The target was a cytidyltransferase-like domain-containing protein from Archaea: MSRSARPYKLVALGGTFDALHVGHRQLLSEAFKLGDIVLIGVTSDRLVTTLHKKHEVRSFSSRVRDLNRYLETQRWLSRARVTELSEPFGPAARRRKLQALIVSKNTLASGRELNRLRKQNGLQPLDILVVGLLNAADGKPISTTRVRKGEIDLHGRVLRTRS

The starting design was a 67-residue minibinder: MLIPFKDYTVEVGATAYHEDKGEAKNFFKIFNSEGKQIFPMQELRHPASTSEREIIRLILAEADKLL

Backbone model:
């Protein structure tokens, strides 16, 4: 028997990945720490329209190109399986070998809905890995808004206003 | 999350919830003062209702047993 250094063979996460904010990078980092292979679902252009997004979202091809470039810089690309989502859960509702889903606190409910769907399909529920135990040094949550405002860095350290 | 503990650093990862069992687990790593990981990734199981503060306390207690 070969031993895996990681607790899961196949984990998943999904999203639009329009810009790789610190939140996306945190989710990806946890996925690649915990899974041998990471299934990454990227919303199709059609699905983005169906989700009633009010902001302009870059094309699927552009979003995937940037994602693949980031995965390559992290040396994760060979362990990634990027797929297009034409429906909210895509293949995760039917993929028997999938073991875990990486979510944020804000998307935990979607993960539980996916497990209900998997149960209806006769599949085992996924472990739901919630990324959000981490807070910034000031005890407040790490968020994309806070990074953009210059309040914290990518690791949640509070940035000084004077240097 | 990186937590100093004695001369070591403990890295606490995401919380994994196992649906329908009321259980969860956390993965963690221990690094020495030189930044070297000194054990395989560790796992702590706990009730899903366990607070973040208590999870950290339990992880540090488990790290203490290993060290």
């Amino acid at each position: 028997m070969s031993r895996s250094a990681r607790p899961y063979k196949l984990v998943a996460l999904g999203g639009t990945f329009d810009a790789l904010h610190v939140g996306h990078r945190q989710l990806l980092s946890e996925a690649f720490k915990l899974g041998d292979i990471v299934l990454i679902g990227v919303t199709s252009d059609r699905l983005v329209t169906t989700l009633h997004k009010k902001h302009e979202v870059r094309s699927f091809s552009s979003r995937v190109r940037d994602l693949n470039r980031y995965l390559e810089t992290q040396r994760w690309l060979s362990r990634a399986r990027v797929t297009e989502l034409s429906e909210p859960f895509g293949p995760a509702a039917r993929r028997r070998k999938l073991q875990a889903l990486i979510v944020s606190k804000n998307t935990l409910a979607s993960g539980r809905e996916l497990n209900r769907l998997r149960k209806q399909n006769g599949l085992q529920p996924l472990d739901i890995l919630v990324v959000g135990l981490l807070n910034a040094a000031d005890g407040k949550p790490i968020s994309t808004t806070r990074v953009r405002k210059g309040e914290i860095d990518l690791h949640g350290r509070v940035l000084r206003t004077r240097s | 999350m990186l937590i100093p503990f004695k001369d070591y650093t403990v890295e606490v990862g995401a919380t994994a919830y196992h649906e329908d069992k009321g259980e969860a687990k956390n993965f963690f790593k221990i690094f020495n003062s030189e930044g070297k990981q000194i054990f395989p990734m560790q796992e702590l199981r706990h009730p899903a209702s366990t607070s973040e503060r208590e999870i950290i306390r339990l992880i540090l207690a488990e790290a203490d047993k290993l060290l």

The site comprised a target strand (D127 to V130), helical residues E30, K33 and L34, and loop residues including P7, Y8 and P125. The binder's second strand paired with the target strand through backbone hydrogen bonds. All structures and effects on binding described here were computed, not measured. Each mutant was built on the incumbent, the best design so far, and compared with it.

The first mutant carried G22E, at a binder loop glycine with no steady target contact. Predicted affinity rose, and the edit was kept. The glutamate made no steady contact either, and binder A14 and A16 lost some packing, so the contacts did not explain the gain.

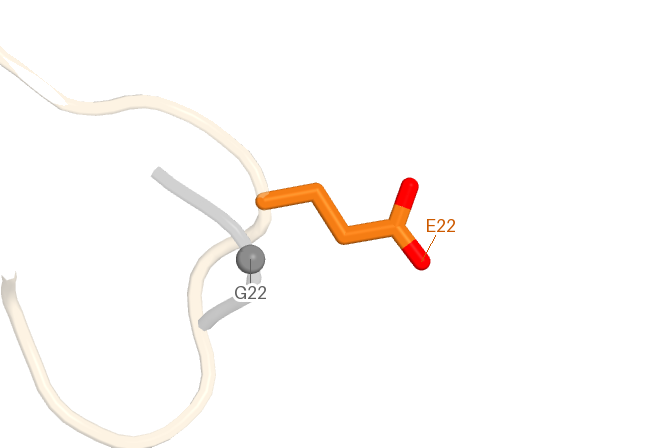
G22E, with the old residue in gray and the new in orange; target residues, blue in close-ups, were too distant to draw. Dashes in these pictures mark polar contacts in a single prediction; the text counts only contacts that most of the models share.

E11V, T15W, A16Y and Y17V changed the second strand. E11 had formed a salt bridge with target K33, T15 and Y17 had paired with the backbone of target V130 and I128, and A16 had grazed the site. Predicted affinity fell sharply, and the incumbent stayed. No reliable pose emerged; the bulkier side chains may have obstructed strand pairing.

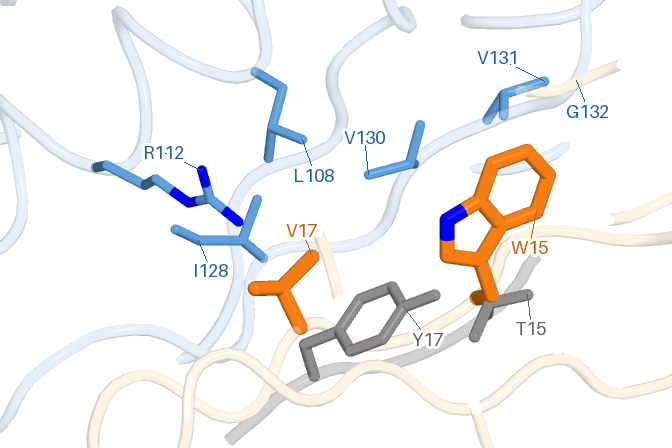
T15W and Y17V near target I128, V130 and V131.

E11H and H18N replaced the glutamate bridging to target K33 and a loop histidine hydrogen-bonded to target D127. The pair was predicted to strengthen binding and was carried forward. H11 hydrogen-bonded to target K33, and N18 preserved the bond to D127. Removing a negative charge beside target E30 may have helped in this background.

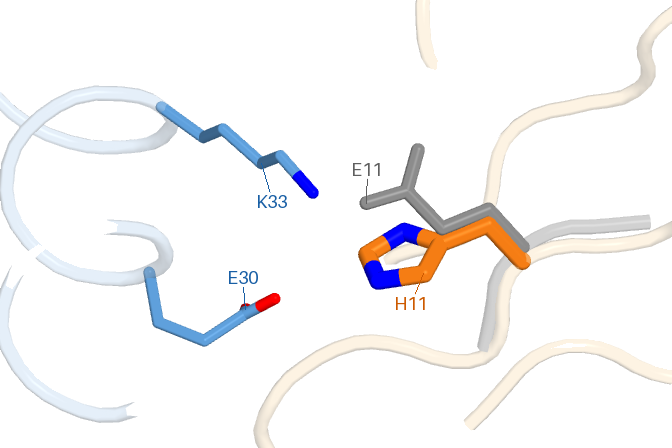
E11H beside target E30 and K33.

Next came V12I, K29R, M41E and A63V. K29 had brushed target K33, M41 had rested against target P7 and L34, and the others had no steady contact. By the model, this mutant was more likely to bind, and it became the incumbent. From the third strand, R29 formed a salt bridge with target E30 and lay against K33, which binder H11 released. E41 only grazed target L34. The new bridge plausibly contributed, though no edit was isolated.

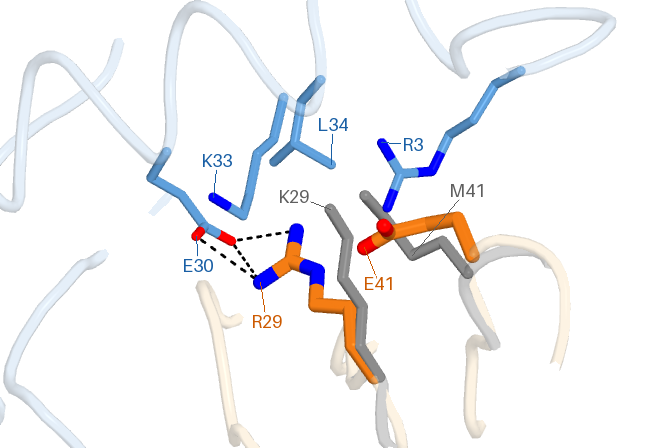
M41E and K29R near target E30, K33 and L34, with the old binder laid onto the new pose.

H11E restored glutamate where histidine now scarcely reached target E30. The edit was predicted to weaken binding and was dropped. The salt bridge to target K33 returned, but the pose shifted, and binder N18 and D20 lost their contacts with target D127 and P125. Those losses may have outweighed the bridge.

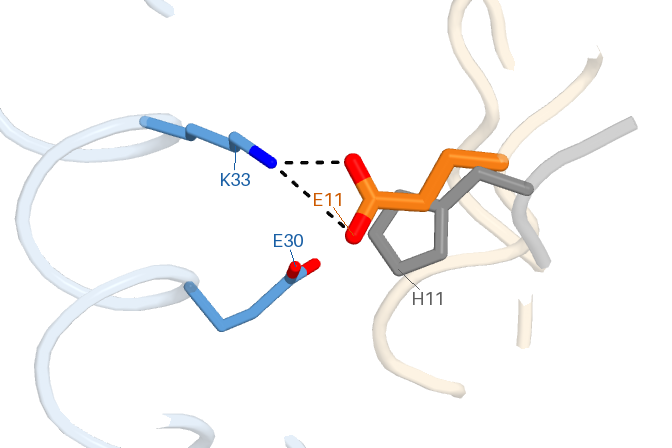
H11E beside target E30 and K33.

Y17M replaced the tyrosine that paired with target I128 and leaned on V130. Predicted affinity fell steeply, so tyrosine stayed. Methionine kept the backbone bond but lost the packing, and in the shifted pose binder N18 and D20 again lost their contacts. The ring may have helped seat this particular pose.

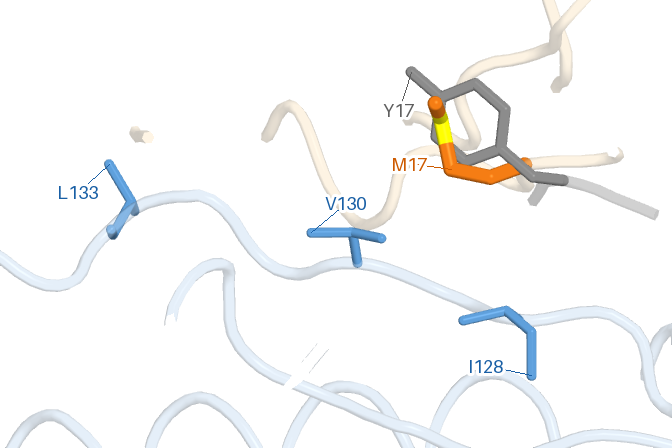
Y17M near target I128, V130 and L133.

T15I, F27P and E52P came together. T15 had paired with target V130, F27 had nestled against target P7, Y8 and L34, and helical E52 had formed a salt bridge with target K105. The model made this mutant far less likely to bind, and it was discarded. It had no dependable pose. Proline lacks a backbone NH and could have disrupted both the third strand and the helix.

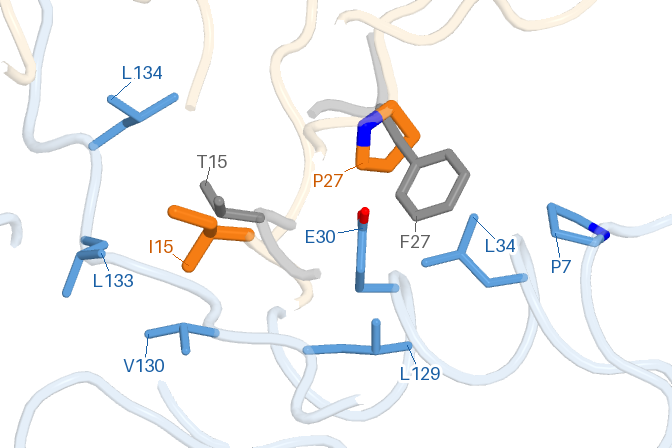
F27P and T15I near target P7, L34 and V130, with the mutant laid onto the incumbent's pose.

H11E was tried again, now with F39L and H46F. H11 had only grazed target E30, and neither F39 nor H46 had a steady target contact. Predicted affinity rose, and all three edits were kept. E11 bridged to target K33, binder K21 gained a salt bridge with target D127, and the N18 and D20 contacts survived. L39 and F46 stayed off the interface, so they presumably acted indirectly, perhaps through the binder's fold.

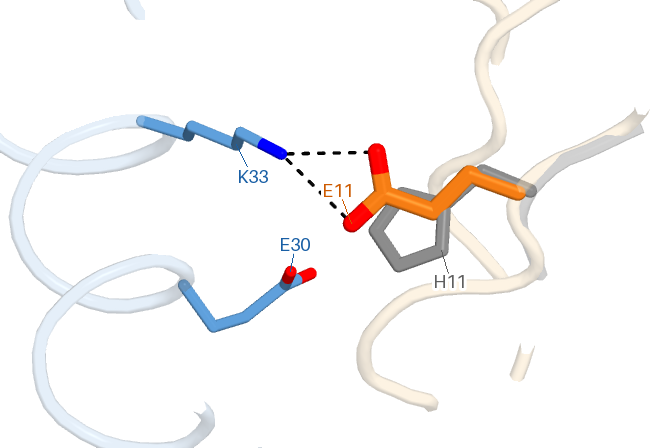
H11E with target E30 and K33.

M1G, E11P and Y17F altered a methionine skimming target L134, the glutamate bridging to target K33 and the tyrosine on target V130. They were predicted to weaken binding greatly and were not kept. In a shifted pose, F17 retained the backbone bond and lay against target V130 and L133, but the K33 bridge vanished. Added hydrophobic contacts apparently could not offset that loss or a proline in the strand.

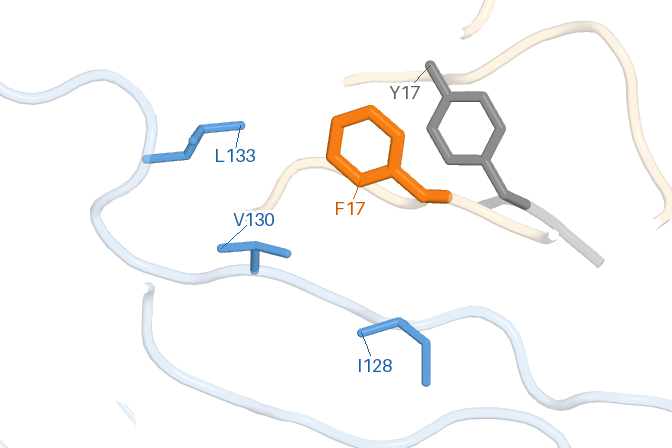
Y17F near target I128, V130 and L133.

Another mutant combined A14L, K25T and E52Y. A14 had sat against target E30 and L129, its backbone hydrogen-bonded to E30; K25 had brushed target Y8, and E52 had bridged to target K105. A large fall in predicted affinity left the incumbent in place. The mutant could not be placed reliably, possibly because leucine overfilled the space at position 14.

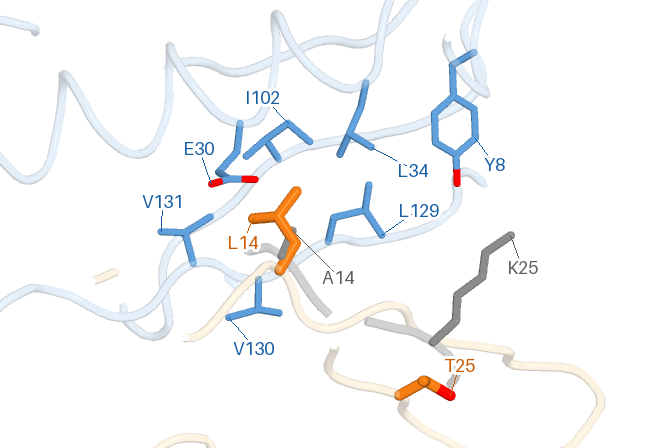
A14L and K25T near target Y8, E30 and L129.

R29K and E41M reversed two earlier edits, removing the arginine that bridged to target E30 and the glutamate that grazed target L34. Predicted affinity fell, and neither reversal was kept. M41 settled against target P7, K33 and L34, while K29 touched K33 without bridging to E30. The bridge seemed to be worth more than the extra packing.

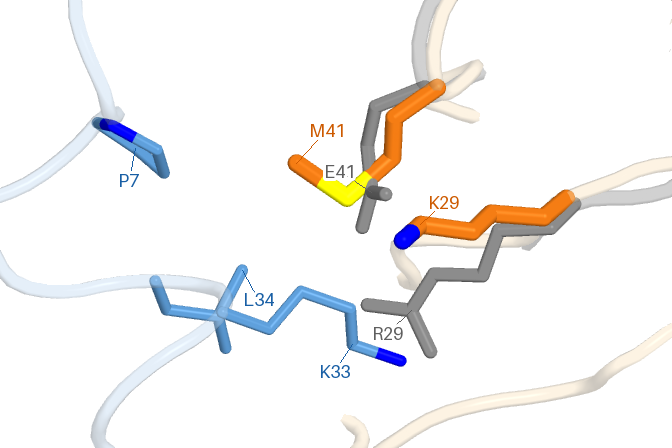
R29K and E41M near target P7, K33 and L34, with the old binder laid onto the new pose.

N18F exchanged the loop asparagine that hydrogen-bonded to target D127. By the model, binding became less likely, so asparagine remained. The ring lay against D127 but offered no hydrogen bond. The pose moved, and binder D20, K21 and F27 lost contacts with target P125, D127 and Y8, respectively, suggesting that a polar side chain suited this spot better.

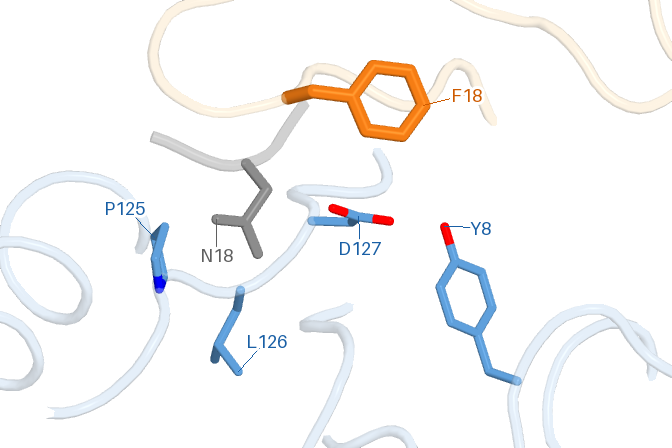
N18F near target Y8, P125 and D127.

A14L, Y17L, K25M and F27V spanned two strands. A14 had contacted target E30 and L129, Y17 target I128 and V130, and F27 the target patch around Y8, which K25 grazed. The set was predicted to weaken binding severely and was rejected. With no trustworthy pose, crowding at position 14 and the loss of the rings both remained possible causes.

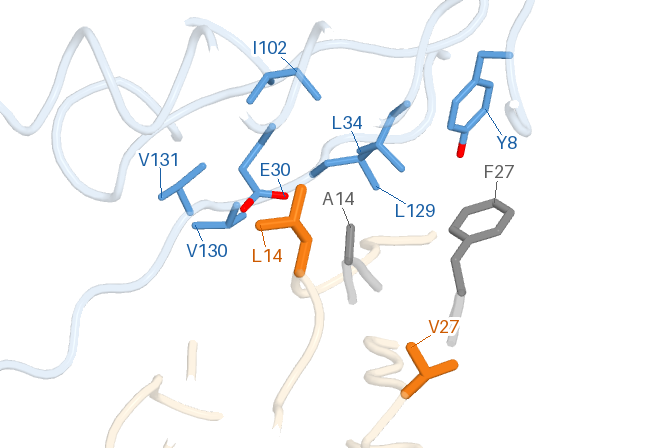
A14L and F27V near target Y8, E30, L34 and L129.

E11V, R29A and E41R changed the residues bridging to target K33 and E30 and the one brushing target L34. Predicted affinity dropped sharply, and the incumbent stood. V11 and A29 made no steady contact, R41 hydrogen-bonded to the backbone of target K33, and binder K21 lost its bridge to target D127. The missing charge pairs were a likely cause.

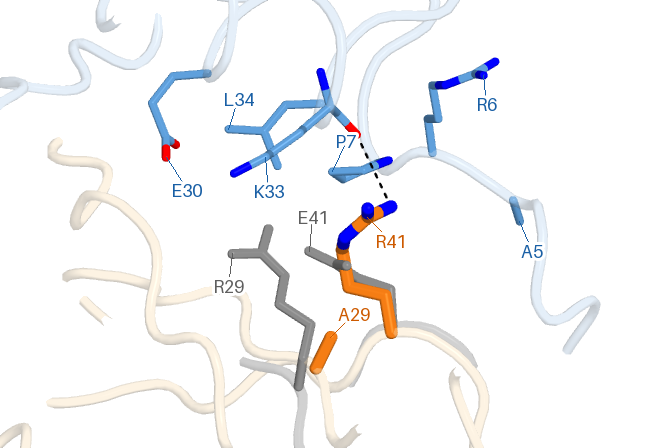
E41R and R29A near target P7, E30, K33 and L34.

G13S, Y17R, R29K and R53K followed. G13 had skimmed target E30 and V130, Y17 had held target I128 and V130, R29 had bridged to target E30, and R53 had no steady contact. Predicted affinity was essentially unchanged, and the incumbent was retained. In a shifted pose, S13 met target L34 and binder A16 met target L129. R17 kept only the backbone bond, K29 disengaged, and binder T15 lost its pairing. The new packing may have compensated, making a ring at position 17 dispensable here.

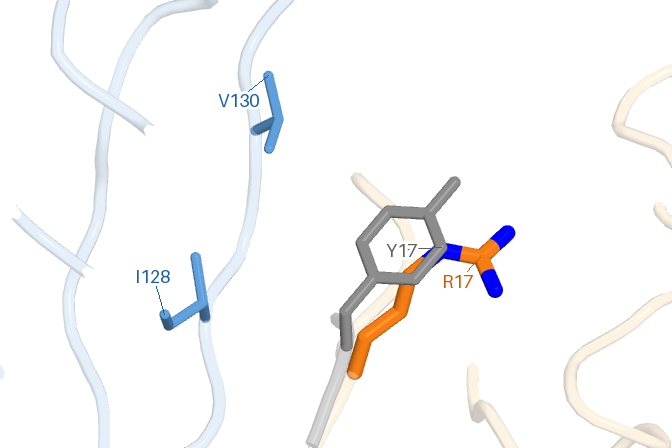
Y17R beside target I128 and V130.

G13V, A14V, K21N and R29Y replaced two small strand residues near target E30 and the basic residues bridging to target D127 and E30. The mutant was much less likely to bind, by the model, and was set aside. No convincing pose was found. Branched valines may have crowded the strand while both charge pairs were removed.

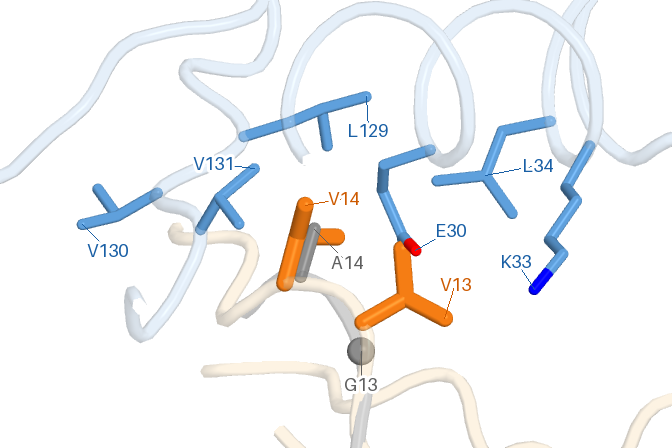
A14V and G13V near target E30, L129 and V130, with the mutant laid onto the incumbent's pose.

In the mutant with A16M, E19D and E41A, the old A16 had lightly touched target Y8 and D127 to L129, E19 had rested on target P125, and E41 had grazed target L34. Predicted affinity fell a long way, and nothing was carried forward. The pose was uncertain; methionine may have been too large for position 16, as tyrosine may have been earlier.

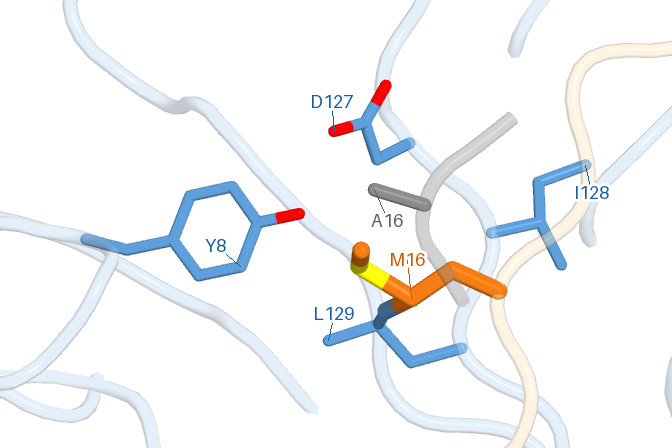
A16M near target Y8, D127, I128 and L129.

T15I and E52A changed the threonine paired with target V130 and the glutamate bridging to target K105. They were predicted to weaken binding and were dropped. The pose shifted, with I15 keeping the backbone bond and adding contacts to target L133 and L134. That packing may not have repaid the lost salt bridge.

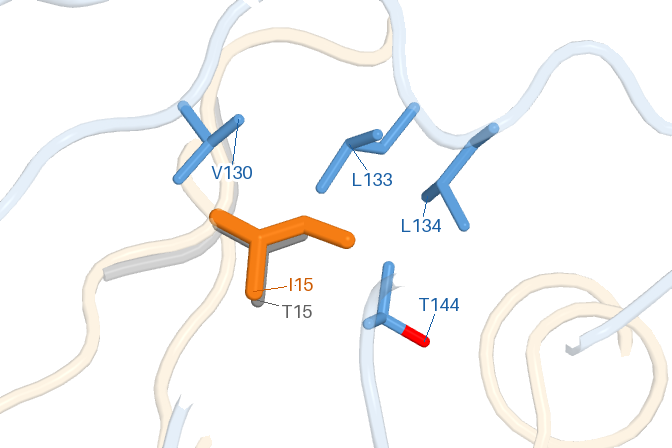
T15I near target V130, L133 and L134, with the old binder laid onto the new pose.

The best design overall was the mutant that introduced H11E, F39L and H46F: MLIPFKDYTVEIGATAYNEDKEEAKNFFRIFNSEGKQILPEQELRFPASTSEREIIRLILAEVDKLL

It differed from the start by V12I, H18N, G22E, K29R, F39L, M41E, H46F and A63V, position 11 having returned to glutamate. Its predicted binding was far stronger than the starting design's, and its interface was modelled with confidence.

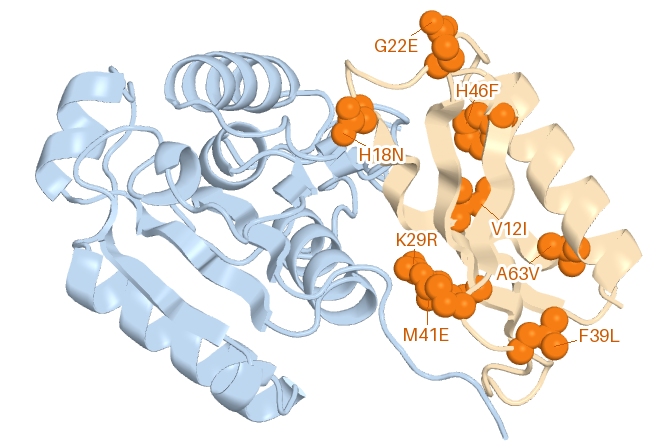
The final complex, with the target in pale blue, the binder in pale orange and side chains that differ from the start as orange spheres.

The predictions favored a binder strand paired with target V130 and I128 through positions 15 and 17, with small residues at 14 and 16. Tyrosine at 17 covered target V130 and did much better than methionine, although arginine was tolerated alongside other edits. Aromatic binder F27 covered target P7, Y8 and L34. Around this core, the predictions favored a hydrogen-bonding residue at 18 and lysine at 21 for target D127, arginine at 29 for target E30, and glutamate at 52 for target K105. Glutamate at 11 paired with target K33, but its value depended on context. They disfavored bulk at 14 or 16, proline in strands or the helix, and trading polar contacts for hydrophobic packing, though most of that evidence came from combined edits.